# Mutational analysis of an antibody Fv modelled against VapB2

The target was the antitoxin VapB2 from Mycobacterium tuberculosis: MSDVLIRDIPDDVLASLDAIAARLGLSRTEYIRRRLAQDAQTARVTVTAADLRRLRGAVAGLGDPELMRQAWR

The starting antibody Fv was: VH: QVQLVQSGAEVKKPGASVKVSCKASGYTFTDFLINWVRQAPGQGLEWMGWISPDDGKTNYAQKVQGRVTMTADTSTSTAYMDLRSLRSDDTAVYYCARLVFTASGDVEQVWGQGTTVTVSS VL: DIVMTQTPLSLSVTPGQPASISCKSSQSLLYSDGDNWLYWYLQKPGQPPQLLIYKASNRASGVPDRFSGSGSGTDFTLKISRVEAEDVGIYYCMQKYETPYTFGQGTKVEIK

In silico complex, binder last:
């Protein structure tokens, strides 16, 4: 586990994050941790979809609903 | 198993203070808020506030602002609600609760068993 | 503060018959994420409240399918398709759109 310090976040942005986290029952830190994990997962899925498009000269393997759902998020 | 276990019943006189404890187990205490909700006899539920044990931030209902202090002791995984300057209309059952959306989008809820506080002269 | 108004405040229902409870908020609970931050709780006699419905229409885990929630914005409804003896208690709607979080007055459901 690693720590990251992010400086100069506007107060209104932090207040908005706190409100979202609270609706979910989470600390700010846990909410941000989930968002970072989700964003990292979405980036990996997006790269996978791009890789499939480059190979698309063959016929579609793009019937995978899970890949499309993850790319949408 | 996730549990919230509260301290026992209290009888107080007007003007006194009460401190109710809520011991958490079975999860990472600092990742989730603890809410406090009370219920006067024969009446509905009233949200009092929440505390984030991670950084000690609180949000109090305006009705109790100035009289309540919510704290958390991360070394014992225990949340506290301290209500001062008690009045007879503070007579209620006080609950702590954790209502959390999981990463999968479901909701998990845990309520403490409740602590009866009686304020009488 | 967002005011939550429940109707009726009391229901007396023959076992096996449907019940319907209305909850109206003084402002929209539809947040920019597309969700209505409206919850339904049941408090059975002598117990803490338990969650039935979250985000207006989703049943919490273990809640029987005879319970359903509907509505959006300011008007919400909890329906029980067939009331059973174990459904007796007080039903509350609650908003988590903004602090202070607020509850409706409660609807007492009894078997007649």
């Amino acid at each position: 586990m690693s720590d990251v310090l992010i400086r100069d976040i506007p107060d209104d942005v932090l207040a908005s994050l706190d409100a979202i986290a609270a609706r979910l029952g989470l600390s700010r830190t846990e909410y941000i941790r989930r968002r970072l994990a989700q964003d990292a997962q979405t980036a990996r899925v997006t790269v996978t979809a791009a890789d499939l498009r480059r190979l698309r000269g063959a016929v579609a393997g793009l019937g995978d609903p899970e890949l499309m759902r993850q790319a949408w998020r | 198993q996730v549990q919230l276990v509260q301290s026992g019943a209290e009888v107080k006189k007007p003007g006194a203070s009460v401190k109710v404890s809520c011991k958490a187990s079975g999860y990472t205490f600092t990742d989730f808020l603890i809410n406090w909700v009370r219920q006067a006899p024969g009446q509905g539920l009233e949200w009092m506030g929440w505390i984030s044990p991670d950084d000690g931030k609180t949000n109090y209902a305006q009705k109790v602002q100035g009289r309540v202090t919510m704290t958390a002791d991360t070394s014992t995984s225990t949340a506290y609600m301290d209500l001062r300057s008690l009045r007879s209309d503070d007579t209620a059952v006080y609950y702590c609760a954790r209502l959390v959306f999981t990463a999968s989008g479901d909701v998990e809820q845990v309520w403490g068993q409740g602590t009866t506080v009686t304020v009488s002269s | 503060d967002i005011v939550m108004t429940q109707t009726p405040l009391s229901l007396s229902v023959t076992p096996g018959q449907p019940a319907s409870i209305s909850c109206k908020s003084s402002q929209s609970l539809l947040y920019s994420d597309g969700d209505n931050w409206l919850y339904w709780y049941l408090q059975k006699p002598g117990q803490p409240p338990q969650l039935l419905i979250y985000k207006a229409s989703n049943r919490a885990s273990g809640v029987p399918d005879r319970f359903s929630g509907s509505g959006s914005g300011t008007d919400f409804t909890l329906k029980i398709s067939r009331v059973e003896a174990e459904d007796v208690g007080i039903y509350y709607c609650m908003q988590k759109y903004e602090t202070p979080y607020t509850f409706g007055q409660g609807t007492k459901v009894e078997i007649k």

The site comprised a helical stretch of the target (Ala22 to Leu24), a short loop (Gly25 to Ser27) and the following arginine-rich helix (Thr29 to Gln38). Binder residues carry the prefix H: or L: for the heavy or light chain, and target residues carry none. Numbering is sequential along each chain and follows no antibody scheme. All structures and outcomes were computed, and none was confirmed by experiment.

## 1. H:D54S

In CDR-H2, H:Asp54 lay against Ser27 and hydrogen-bonded to Thr29. Introduced into the starting binder, H:D54S was a predicted setback for binding. Serine only grazed Ser27 and lost the Thr29 bond. The longer, acidic side chain may have been better suited to this basic region.

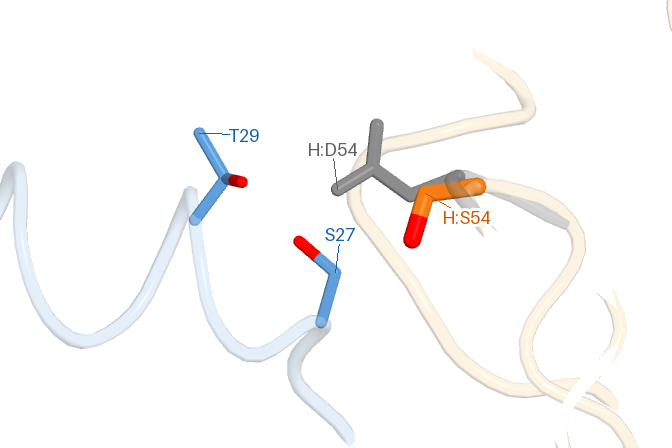
H:D54S beside Ser27 and Thr29, with the old side chain gray, the new one orange and target residues blue. Each close-up shows one of several predicted models, with close polar atoms joined by dashes; the discussion ignores those that don't recur across predictions.

## 2. H:D31S + H:F32Y + H:L33F

In CDR-H1, H:Asp31 bonded to the Ser27 backbone and formed a salt bridge with Arg33, but sat near the like-charged Glu30. H:Phe32 touched Leu26, and H:Leu33 covered Ala22, Gly25 and Leu26. In the modelled complex, the combination was affinity-neutral.

H:Ser31 gave up the salt bridge and hydrogen-bonded to Glu30, H:Tyr32 bonded to Arg34, and H:Phe33 kept the leucine's contacts. Losses elsewhere, including bonds to Thr29 and Arg23, may have offset the gains.

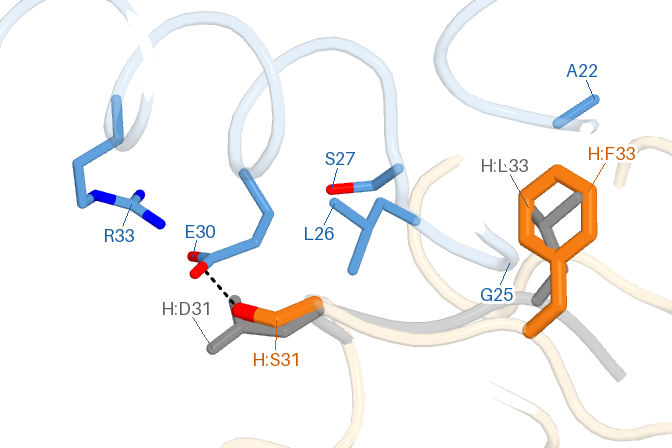
H:D31S + H:L33F with Ala22, the Gly25 to Ser27 loop, Glu30 and Arg33.

## 3. H:F32Y + H:F101L + L:K96Y

H:Phe32 touched Leu26, H:Phe101 in CDR-H3 engaged Leu24 and Arg34, and L:Lys96 in CDR-L3 hydrogen-bonded with Arg23. Placed in the running best, these mutations shifted predicted binding unfavorably.

H:Tyr32 bonded to Arg34, whereas H:Leu101 lost its backbone bond to that residue but held Leu24. L:Tyr96 made only marginal contact, and L:Tyr31 lost its bond to Arg23. A bulky ring at L:96 may have fitted poorly, although no mutation was isolated.

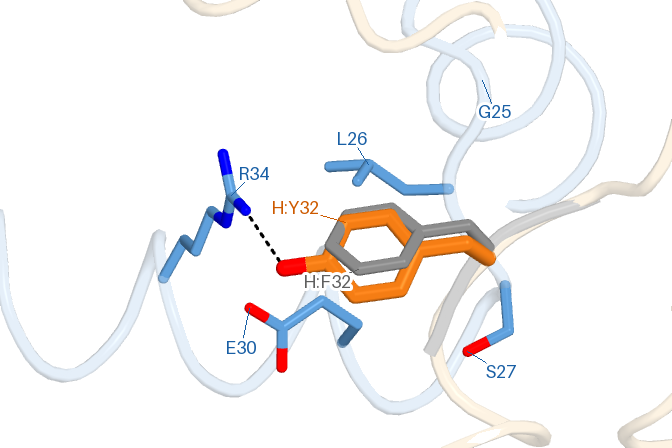
H:F32Y with Leu26, Glu30 and Arg34.

## 4. H:F101Y

H:Phe101 rested on Leu24, and its backbone bonded to Leu24 and Arg34. Computed binding after H:F101Y was essentially the same. Tyrosine lost the Arg34 bond but preserved the Leu24 interactions, suggesting that the hydroxyl added little.

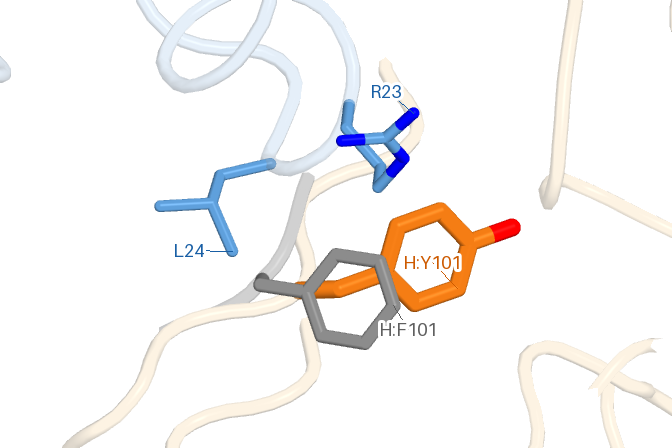
H:F101Y beside Arg23 and Leu24.

## 5. L:Y31E

In CDR-L1, L:Tyr31 lay along Arg23 and hydrogen-bonded to it. In the prediction, the L:Y31E variant seemed to bind about as strongly as the running best. Glutamate formed a salt bridge with Arg23, apparently an even exchange for the ring and its hydroxyl.

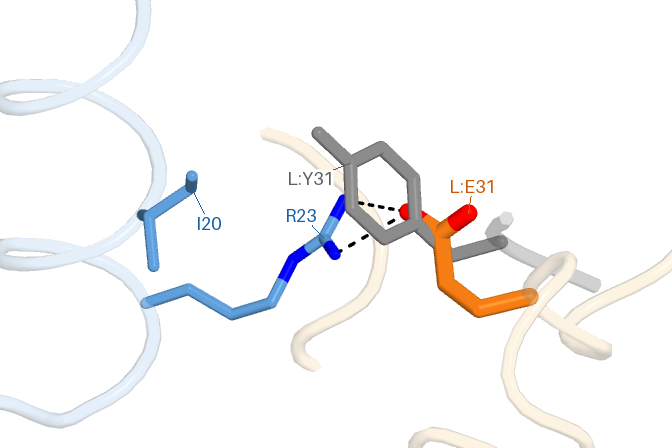
L:Y31E with Ile20 and Arg23.

## 6. H:D54H + L:W37L + L:Y101L

H:Asp54 contacted Ser27 and Thr29, L:Trp37 leaned on Arg23, and L:Tyr101 brushed Ala22 and Arg23. This candidate showed unchanged predicted binding. Histidine kept the aspartate's contacts, while both leucines had little or no contact with the target. A new salt bridge from H:Glu108 to Arg34 appeared, but the contacts did not clearly explain the balance.

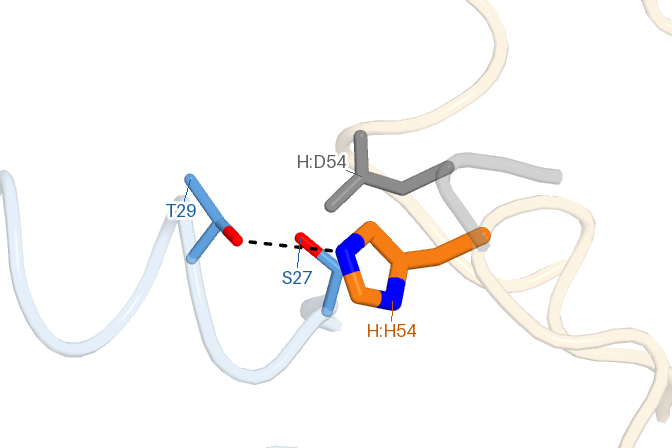
H:D54H from the combined candidate, beside Ser27 and Thr29.

## 7. H:D54H

H:Asp54, the neighbor of Ser27 and Thr29, was next changed to histidine alone. In this binder, the mutation was a setback for computed binding. Histidine again retained the local contacts, and others were gained elsewhere, so contacts did not explain the decline. Together with H:D54S, this suggested a preference for negative charge, whose loss the accompanying mutations may have offset in candidate 6.

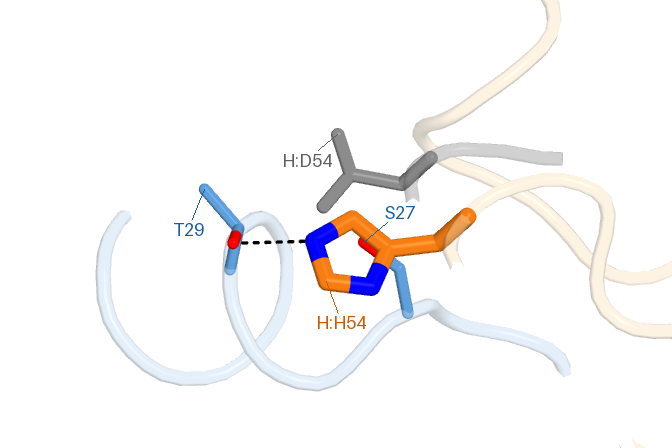
H:D54H alone, beside Ser27 and Thr29.

## 8. H:L33I

H:Leu33 covered Ala22, Gly25 and Leu26, pairing its backbone with that of Gly25. For the complex, H:L33I was predicted to be affinity-neutral. Isoleucine lost Leu26 but kept the rest, suggesting that the position tolerated different hydrophobic shapes while the backbone bond held.

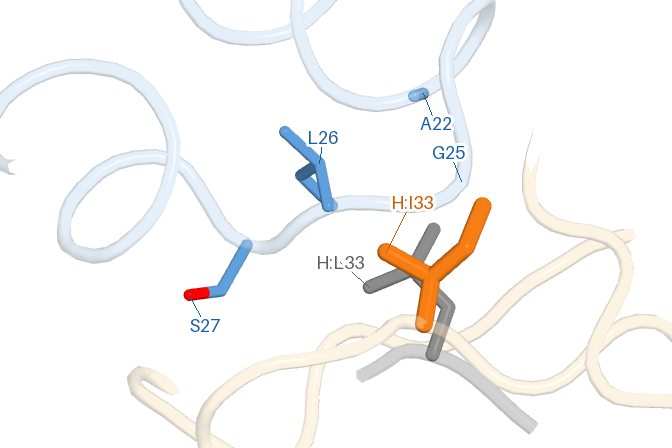
H:L33I with Ala22, Gly25, Leu26 and Ser27.

## 9. H:D31Q + H:A103Y + L:Y31E

H:Asp31 contacted Ser27, Glu30 and Arg33, H:Ala103 scarcely reached Arg34, and L:Tyr31 held Arg23. Placed in the running best, the mutations left modelled binding where it was.

H:Gln31 shed both the Glu30 repulsion and the Arg33 salt bridge. H:Tyr103 reached Arg34, Pro65 and Arg69, and L:Glu31 paired with Arg23. The wider footprint apparently brought no net benefit, and the starting design remained the running best.

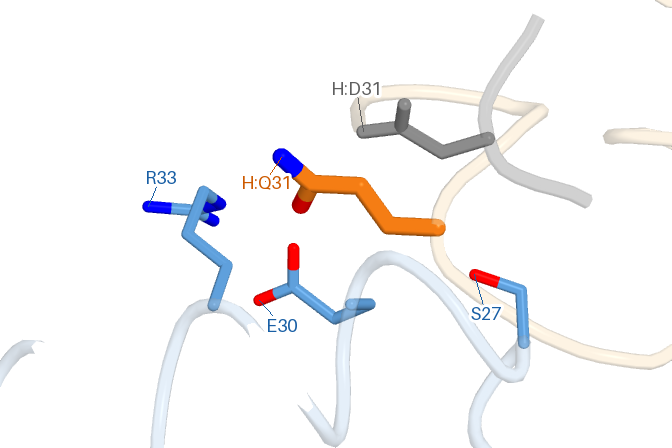
H:D31Q with Ser27, Glu30 and Arg33.

## 10. H:D31S + H:T102D + H:S104R

H:Asp31 lay near Glu30 and Arg33. In CDR-H3, H:Thr102 only skimmed Arg34, and H:Ser104 had no stable partner. Predicted binding after these mutations was stronger, and the candidate became the running best.

H:Ser31 hydrogen-bonded to Glu30. H:Asp102 settled against Leu24 and Leu26 and formed a salt bridge with Arg34, which also paired with H:Asp106. H:Arg104 bonded to Gln38 despite the nearby positive charge of Arg35. Charge pairing at Arg34 was a plausible contributor, but the mutations were not tested separately.

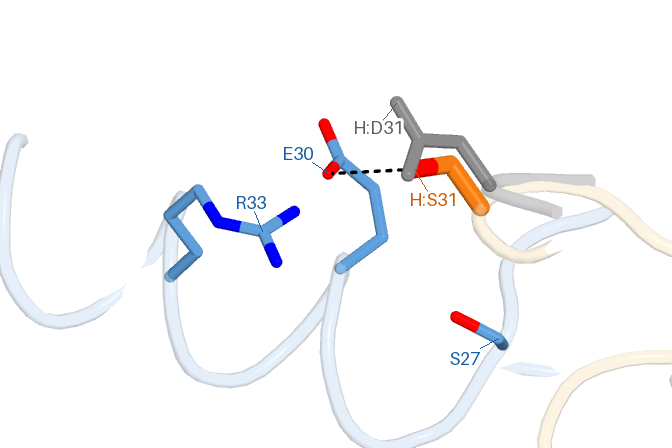
H:D31S with Ser27, Glu30 and Arg33.

## 11. H:R104Y

H:Arg104 bonded to Gln38 close to Arg35. The H:R104Y variant was expected to bind about as strongly as the running best and was not kept. Tyrosine lay across Arg34, Arg35 and Gln38, so added packing and relief of repulsion may have balanced the lost hydrogen bond.

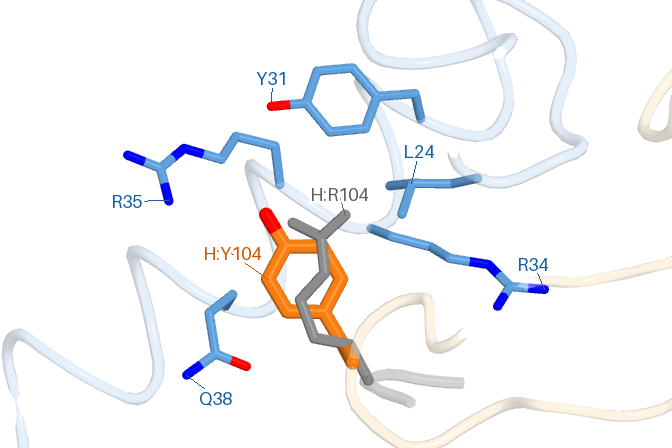
H:R104Y with Leu24, Tyr31, Arg34, Arg35 and Gln38.

## 12. L:K96A

In the running best, L:Lys96 hydrogen-bonded to the backbone of Ala22 and Arg23. The L:K96A variant showed improved predicted binding and was carried forward.

Alanine hardly reached Arg23, but H:Phe101 and H:Ala103 gained contact with Leu24. Removing a long, positive side chain beside Arg23 may have eased crowding and repulsion. A preference for small size would also fit candidate 3, which had tyrosine here.

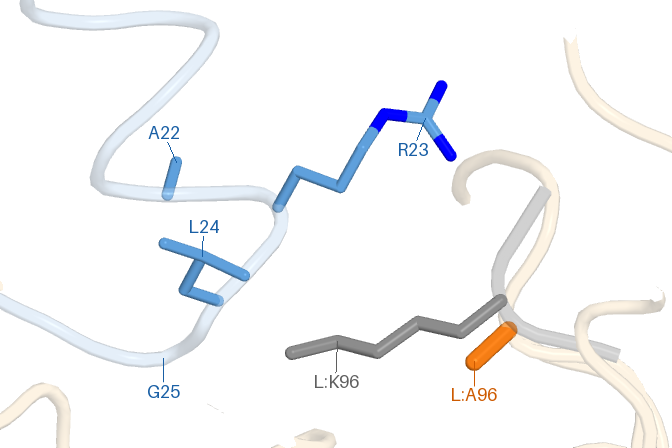
L:K96A with Ala22, Arg23, Leu24 and Gly25.

## 13. H:L33F + H:S52N + L:E98Q

H:Leu33 covered Ala22, Gly25 and Leu26, H:Ser52 grazed Ser27, and L:Glu98 had no lasting contact. Introduced together, the mutations were a slight improvement for computed binding, and all were retained.

Each new residue reproduced its predecessor's contact pattern. H:Asp102 regained the interactions seen in candidate 10, while H:Ser31 lost its Glu30 bond and part of its bonding to Ser27, and H:Trp50 left Ala22. These shifts did not identify the source of the small gain.

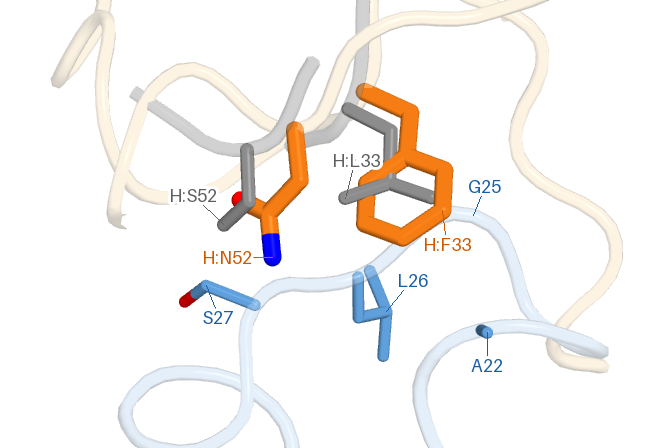
H:L33F + H:S52N with Ala22, Gly25, Leu26 and Ser27.

## 14. H:T30H + H:S31K + H:V100Y

H:Thr30 brushed Ser27, H:Ser31 contacted Ser27 and Glu30, and H:Val100 lay at the edge of Leu24, Leu26 and Arg34. In the running best, these mutations shifted predicted binding unfavorably and were discarded.

H:His30 stayed peripheral, and H:Lys31 paired with Glu30 but approached the like-charged Arg33. H:Tyr100 pressed against Leu24 and Leu26 and bonded to Arg34, while H:Asp102 lost Leu26 and its Arg34 salt bridge. The ring may have displaced the aspartate, although the lysine could also have contributed.

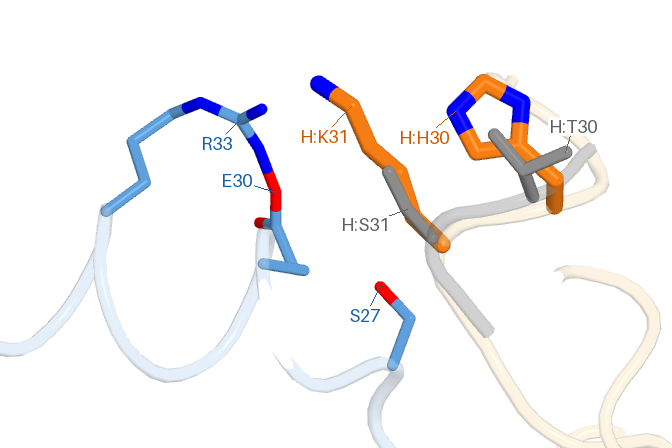
H:T30H + H:S31K with Ser27, Glu30 and Arg33.

## 15. L:Y97L

L:Tyr97 bonded to Arg23 through its backbone. Modelled binding after L:Y97L was about the same, and tyrosine was kept. Leucine preserved the bond, suggesting that the side chain mattered little.

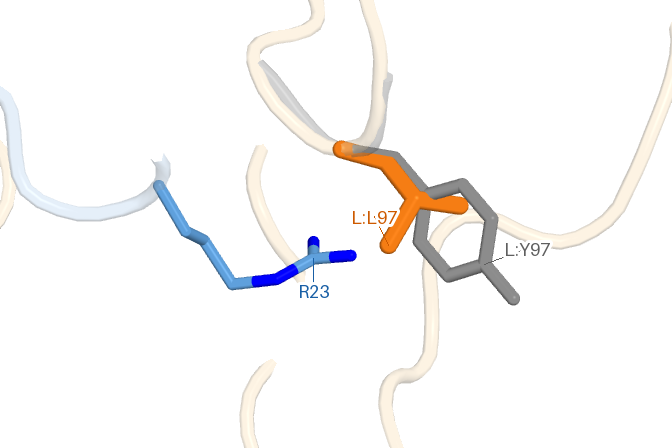
L:Y97L beside Arg23.

## Final design and target preferences

Candidate 13 was the overall best, with predicted binding far better than that of the start. It carried H:D31S + H:L33F + H:S52N + H:T102D + H:S104R + L:K96A + L:E98Q, and its interface was modelled with confidence.

Its sequence was: VH: QVQLVQSGAEVKKPGASVKVSCKASGYTFTSFFINWVRQAPGQGLEWMGWINPDDGKTNYAQKVQGRVTMTADTSTSTAYMDLRSLRSDDTAVYYCARLVFDARGDVEQVWGQGTTVTVSS VL: DIVMTQTPLSLSVTPGQPASISCKSSQSLLYSDGDNWLYWYLQKPGQPPQLLIYKASNRASGVPDRFSGSGSGTDFTLKISRVEAEDVGIYYCMQAYQTPYTFGQGTKVEIK

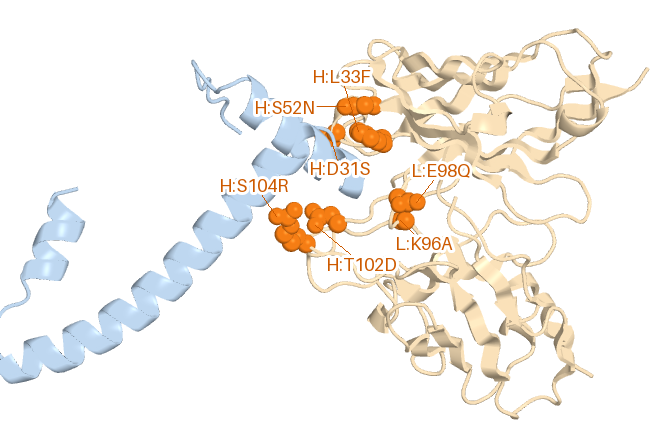
The final complex, with the target pale blue, the binder pale orange and side chains that differ from the start as orange spheres.

The predictions favored an interface built on backbone pairing of H:31 with Ser27, H:33 with Gly25 and H:101 with Leu24. Hydrophobic side chains at H:32, H:33 and H:101 covered Ala22, Leu24 and Leu26. L:Tyr31 and L:Trp37 flanked Arg23, although glutamate served comparably at L:31.

Single mutations most clearly supported a small, uncharged residue at L:96 and aspartate at H:54. Serine at H:31, aspartate at H:102 facing Arg34, and arginine at H:104 reaching Gln38 were favored as a group, with tyrosine an alternative at H:104.

The predictions argued against replacing H:Asp54 on its own. More tentatively, because the evidence came from combinations, they disfavored bulky rings at L:96 or H:100 and a positive charge at H:31 near Arg33.